# Side-chain replacements in a minibinder against AraC

The target was the DNA-binding transcriptional regulator AraC from Mitsuokella.

Target sequence: MDKIKFTEMPTEHEARLYLTTIGEEEMLPGGSCGPKVRPYYVLHYVTKGCGKFLVNGMTYHLQAGQGFFIAPDYETRYETDGDEPWRYIWVGAAGEEMKHLMHDIGLNQANPIFSCHQGERLIRCLHDMLEHRQLTLTDHYYRMSTLYRFIAILSEERQDHRSIESGNSYAADAMTYVRHHLHEHMSTADIAVTMGLNRSYLSSLFRSKTGMTLQKYIQTCRMTRAKYLLESTHLSVASIAESCGYEKGESLSRIFRRMYGIGPADYRKLFLASQQEKRRAAKNKK

Starting binder sequence: MRKRRRVLYVPARNLEEAIRQYPPGSAVGRGLREALDHHRRKYGDRSTASTFAIEIEDDDGDSE

A model of the two together, with the target as the first chain:
């Protein structure tokens, strides 16, 4: 039925670039993936059908010939769009070099969608990686060389755009600043000062490029982090609030309930109960 | 119903966190748990500098 094989290979240190996942899928109508938070980058490319990609309160519609970028620590969901199966390939990787590669081809949170007219070349790259999927030294270098070829193909299409717009760069920089400073007290004025921009200009630009206000973006990021901490730690709601830049747990609880429909303590209770039920069901099947 | 081919490359130190990202009954979740159990039998709770490749083919479950 299911084929699950694994191998283990010693590694001496974390590499500057390493693959985390590769694959291909046909998702039937009504299917979805997520919501999920990943500690790595993923590039998806749609080969047939249509789908939706949801991130940071934004919805992107995708069709064959387009792809989407997933960044670390962002909650994402994707699902079918329409009555046809949705086919796609993906390549996931981590390490400091992957961050630089994404920057080089102009992918970031303000610009997470790409097009590529050379889909057959991208598909061949994925299949070559799958043919060399073993944890051997030889296969490792085949996969790494093919990863760089995948990036090169994407860069050819991006070069036709000449350069990344300055506005997209400013919006992406603001998103990055917010993500790295969630634990701090933060205002839109502070962000503008740090970026060397006029506050009104940054506010207008951010809304124009992202479809939401910078204040709403900060709130969304904080709630996503809070949700993750509720699921993955035993920290108190008060401690989570402080970690998300709130002075009091009451502030976190109010916003969390507004956004998710239940309070953080109740959310954690339901999440843990759901995890226990899934563990019991899986154990009983064996 | 045609499905998927996928491989996850997961450092041993990330197995516990990776497991939390997938439904326990999914093929991916089962593969990660088998890898973690294998690692623990070999090294106990000690983390090592090693990586697992988990190959999964199934009709259901999460992507990547």

All structures and binding outcomes were computed, and none were measured.

## The second strand and the flanking loops

The first mutant combined R13K and A53K. Binder R13, in the first helix, had no lasting contact with the target, whereas A53, in the second strand, paired its backbone with target T7 and rested against target L135. Predicted affinity stood far below that of the starting design, which was retained. The mutant could not be placed reliably on the target. A long, charged lysine may have fitted poorly beside the leucine, although neither replacement was tried alone.

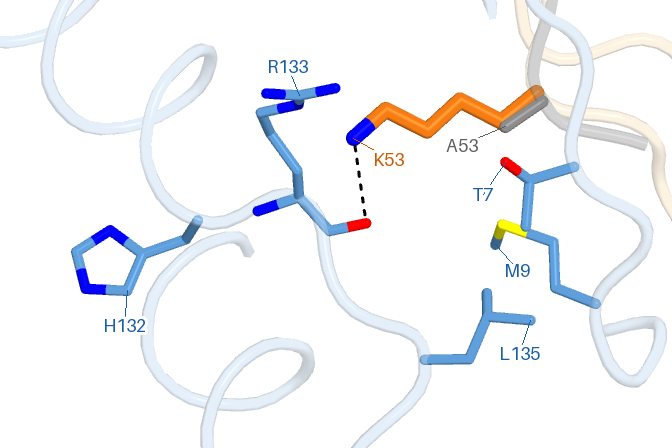
A53K near target T7, M9, R133 and L135, with the old side chain in gray, the new one in orange and target residues in blue. Throughout, dashed lines are the polar contacts of just the one model drawn; only those that persist from model to model count as bonds in the text.

The next mutant carried E34I, at a second-helix position touching target F6, and A49R, at a loop position whose backbone bonded to target T11. It showed essentially unchanged binding in the prediction and was set aside. I34 still touched F6, while R49 kept its link to T11, reached target E12 and H13, and bonded to the E12 backbone. These added contacts brought no evident benefit.

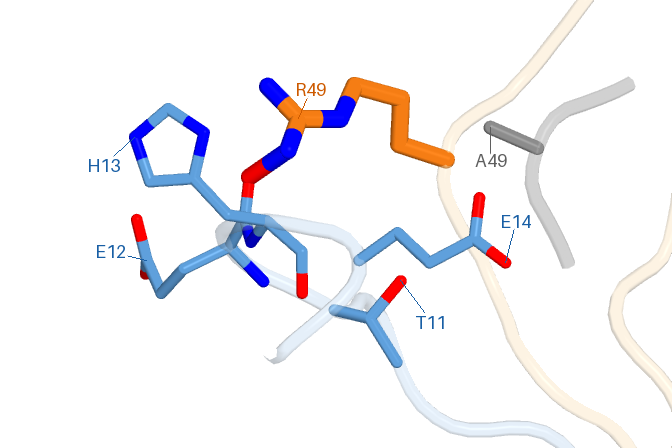
A49R beside target T11, E12, H13 and E14.

R2Q and S63A altered the binder's terminal loops, where R2 lay against target E26 and S63 against target C33. Modelled with the target, this mutant gave no appreciable change in affinity and was not kept. Both contacts persisted, suggesting that neither needed the original side chain.

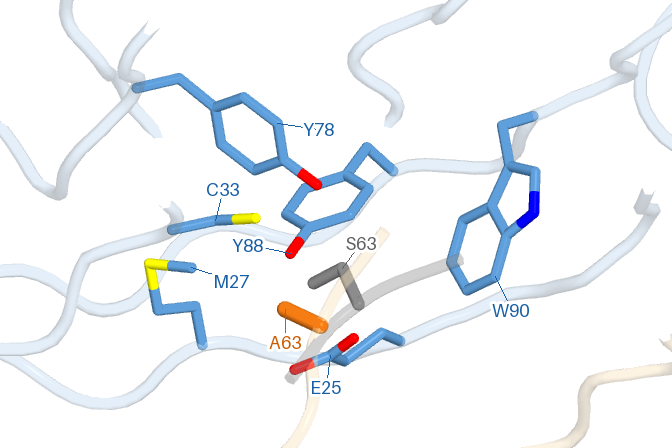
S63A with target E25, C33, Y88 and W90.

I54E changed a second-strand residue that only grazed target I4, K5 and F6. The complex was predicted to be much looser than with the starting design, and the replacement was dropped. No dependable bound arrangement emerged. The isoleucine's slight contacts did not explain so large a loss, but a charge here may have disturbed the binder's own hydrophobic packing.

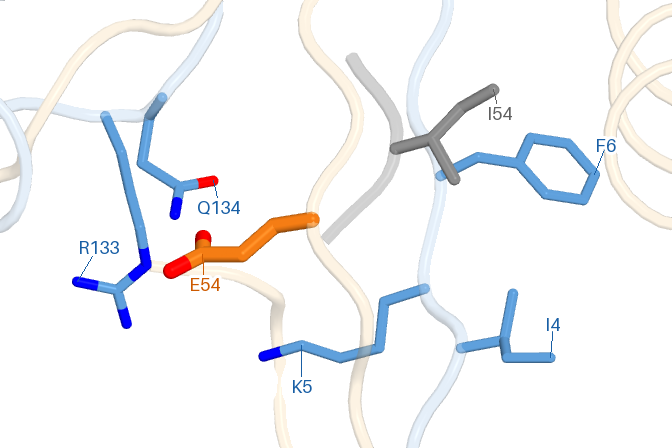
I54E, overlaid on the earlier design's pose, near target I4, K5 and F6.

## The second helix and its surroundings

Y22F removed a hydroxyl from a binder loop residue that brushed target K36 and Y40. With this replacement, computed binding stayed flat, so tyrosine remained. F22 still brushed K36, and elsewhere binder A27 met target I4 and binder H38 bonded to target E8. The hydroxyl appeared to matter little.

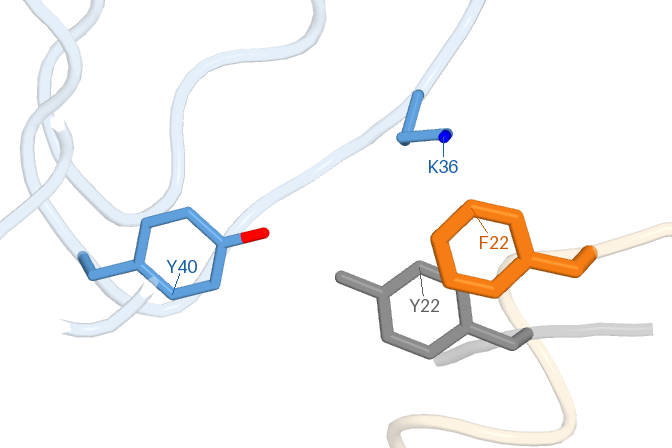
Y22F beside target K36 and Y40.

R13K was then paired with E34M. Binder R13 had no regular partner on the target, and E34 lay against target F6. Predicted recognition of the target was better, and this mutant became the best design so far. K13 remained unengaged, while M34 touched target I4 as well as F6. Methionine's flexible, nonpolar chain plausibly spanned this hydrophobic patch where the shorter isoleucine had reached only F6, though a contribution from K13 could not be excluded. The tolerance of R13K here also pointed to A53K as the likelier cause of the first mutant's loss.

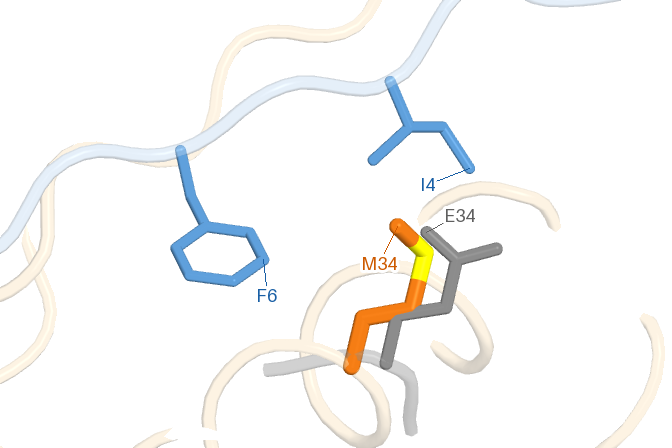
E34M with target I4 and F6.

On this background, G31Q added a side chain to the second helix where glycine had scarcely met target I4. Predicted affinity stood below that of the best design so far, and glycine was kept. Q31 bonded to the backbone of target K3 and K5 and leaned on K5. However, binder E57 lost its backbone pairing with target K3, binder A27 its contact with target D2, and binder Y22 its hydrogen bond to target K36. The glutamine may have competed for the strand edge and displaced its neighbours.

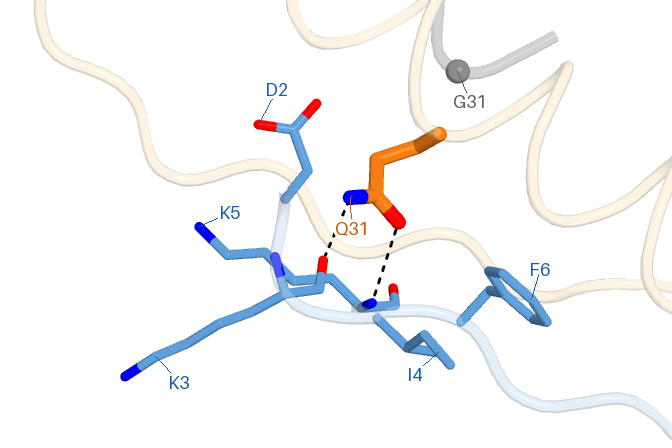
G31Q alongside target D2, K3, I4, K5 and F6.

A35M and S50K came together. Binder A35 lightly touched target F6, and S50, in the second strand, contacted and hydrogen-bonded to target E8. The mutant showed poorer predicted binding and was discarded. M35 settled against F6, and binder K50 and K42 formed salt bridges with target E8, among other new contacts. Meanwhile, binder V7 lost contact with target R133, and binder Y9 lost both its bond to the R133 backbone and its contact with target L135. The bulkier pair may have shifted the binder at the expense of its first strand.

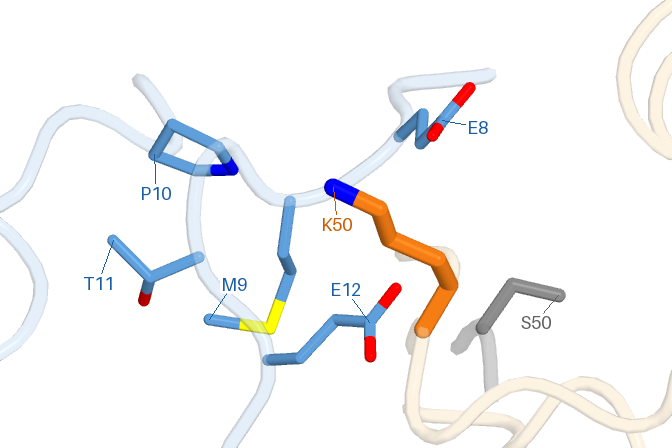
S50K near target E8, M9, P10 and T11.

## The two strands

Y9L and E57N changed one residue in each strand. Binder Y9 nestled among target L19, T20, I22, L135 and R143, hydrogen-bonding to R143 and to the backbones of T20 and R133. Binder E57 paired with the backbone of target K3. Modelled against the target, the mutant suffered a large loss in affinity and was abandoned. Its bound position was too uncertain to describe. Leucine lacks tyrosine's ring and hydroxyl, which made Y9L the more probable cause, but E57N was not tested separately.

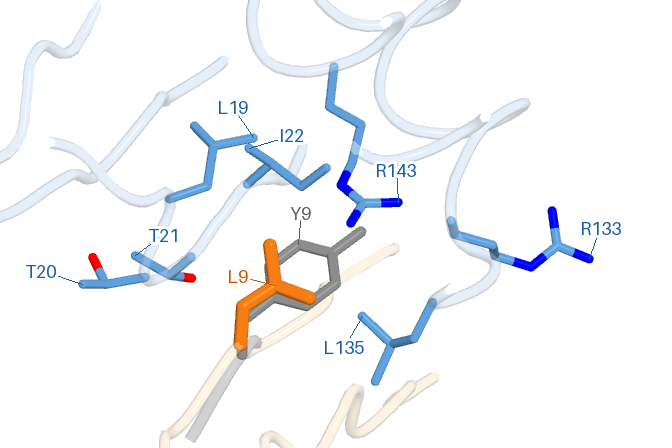
Y9L among target L19, T20, I22, R133, L135 and R143.

L8M and F52L likewise involved both strands. Binder L8 skimmed target T20 and T21, and F52 rested on target F6 and E8. The complex was predicted to be tighter than with the best design so far, and both replacements were carried forward. M8 remained marginal to the interface, L52 kept only the E8 contact, and binder H39 now pressed against E8 too. These contacts did not clearly explain the gain, which may have reflected an easier fit between the binder's helix and strands.

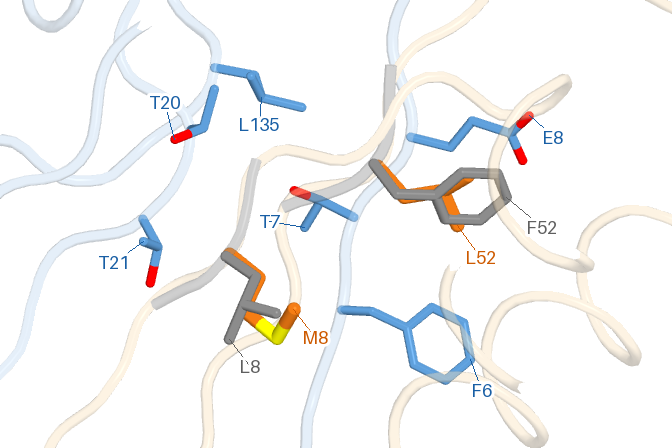
F52L and L8M with target F6, E8, T20 and T21.

R6M replaced a first-strand arginine that lay against target W90. With this single replacement, expected binding went up, and the mutant became the best design so far. M6 retained the contact, and binder R4 now joined it on W90. Methionine probably offered the indole ring a nonpolar surface while removing a charge that could have kept R4 away.

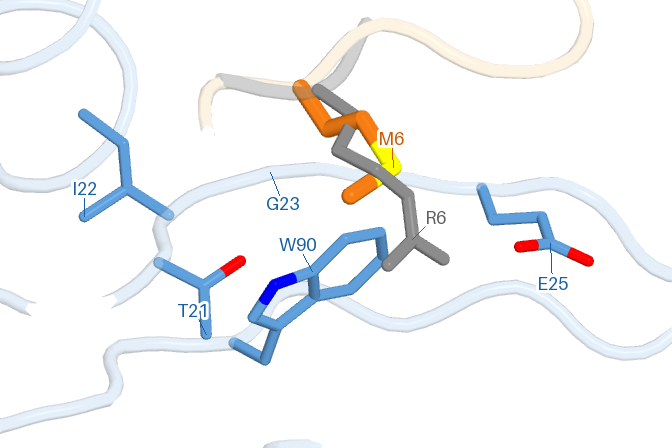
R6M near target T21, I22, E25 and W90.

## The periphery and the second strand

Q21L and S63Q followed. Binder Q21, in the first helix, bonded to the backbone of target V37, while S63 by now had no consistent contact. Predicted recognition of the target was about the same, and neither replacement was adopted. L21 only brushed target K36, V37 and P39, Q63 remained free, and binder Y22 no longer rested on K36. The lost interactions thus seemed dispensable.

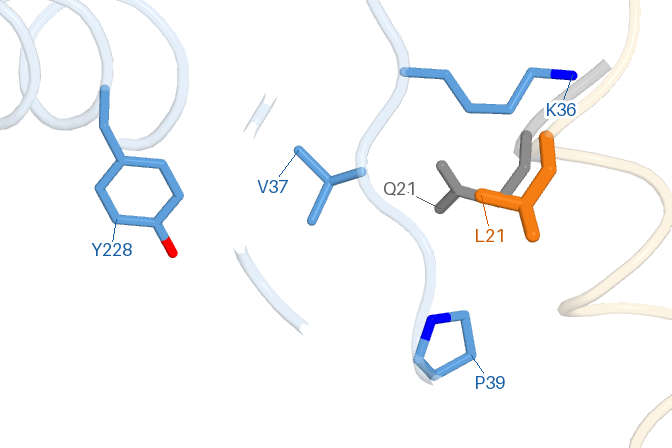
Q21L with target K36, V37, P39 and Y228.

A35S was combined with E55R. Binder A35 grazed target F6. Binder E55 paired with the backbone of target K5, lay against K5 and target R133, and formed a salt bridge with R133 and a hydrogen bond with target Q134. Computed affinity stood below that of the best design so far, so the pair was rejected. S35 still grazed F6 and R55 kept the backbone pairing, but the salt bridge and the Q134 bond disappeared, and binder Y9 no longer rested against R133. Repulsion between R55 and R133 was the likeliest explanation, although A35S may have contributed.

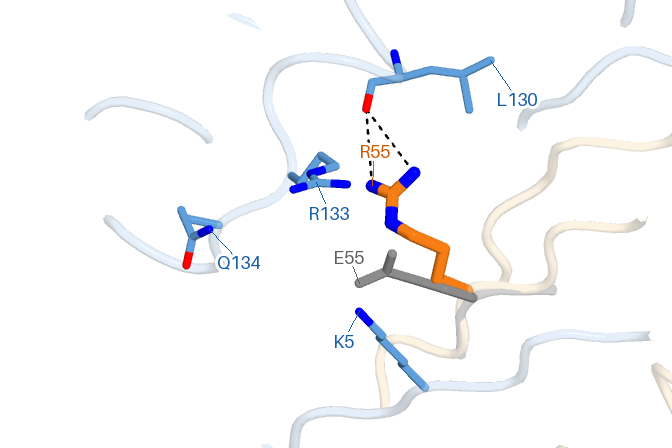
E55R near target K5, L130, R133 and Q134.

A49G removed the methyl group from the binder loop residue that bonded to the backbone of target T11. The mutant showed practically unchanged predicted binding, and alanine stayed. Glycine preserved the bonding to T11. Together with the earlier arginine, this suggested that the position acted mainly through its backbone.

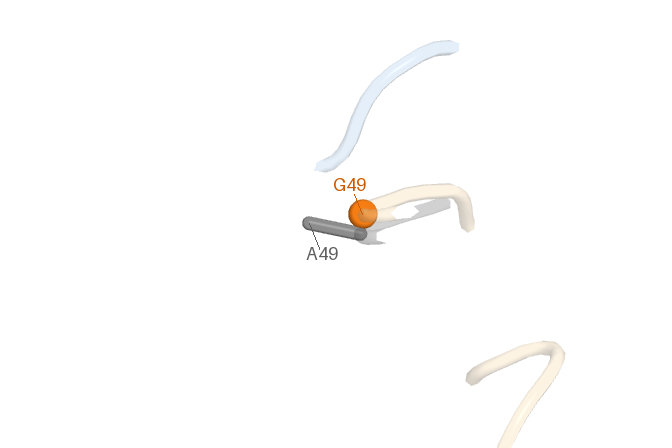
A49G in the binder, with no target residue near enough to be drawn.

## The interface as a whole

The best design overall carried R6M, L8M, R13K, E34M and F52L. It was predicted to bind far better than the starting design, and its interface was modelled with confidence.

Final binder sequence: MRKRRMVMYVPAKNLEEAIRQYPPGSAVGRGLRMALDHHRRKYGDRSTASTLAIEIEDDDGDSE

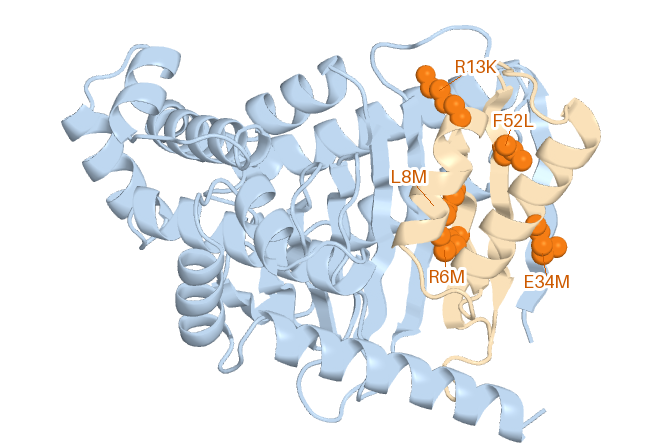
The final complex, with the target in pale blue, the binder in pale orange and the side chains that differ from the start as orange spheres.

The predictions favored a binder that paired backbones along two target strands: binder positions 3, 5, 7 and 9 with target E26, E24, I22 and T20, and binder positions 49, 51, 53, 55 and 57 with target T11, M9, T7, K5 and K3. Among binder side chains, the most direct evidence supported methionine over arginine at 6, against target W90. Paired replacements pointed to tyrosine at 9 among target L19, I22, L135 and R143, a long nonpolar residue at 34 across target I4 and F6, and an acidic residue at 55 facing target R133. Methionine at 8 and leucine at 52 were favored together.

The predictions disfavored glutamate in place of the hydrophobic residue at binder position 54, glutamine in place of glycine at 31, and probably lysine at 53. Enlarging positions 35 and 50 together was also unfavorable, whereas positions 2, 21, 22, 49 and 63 tolerated the replacements tried. Added contacts were best avoided where they came at the cost of strand pairing or of the network around binder Y9.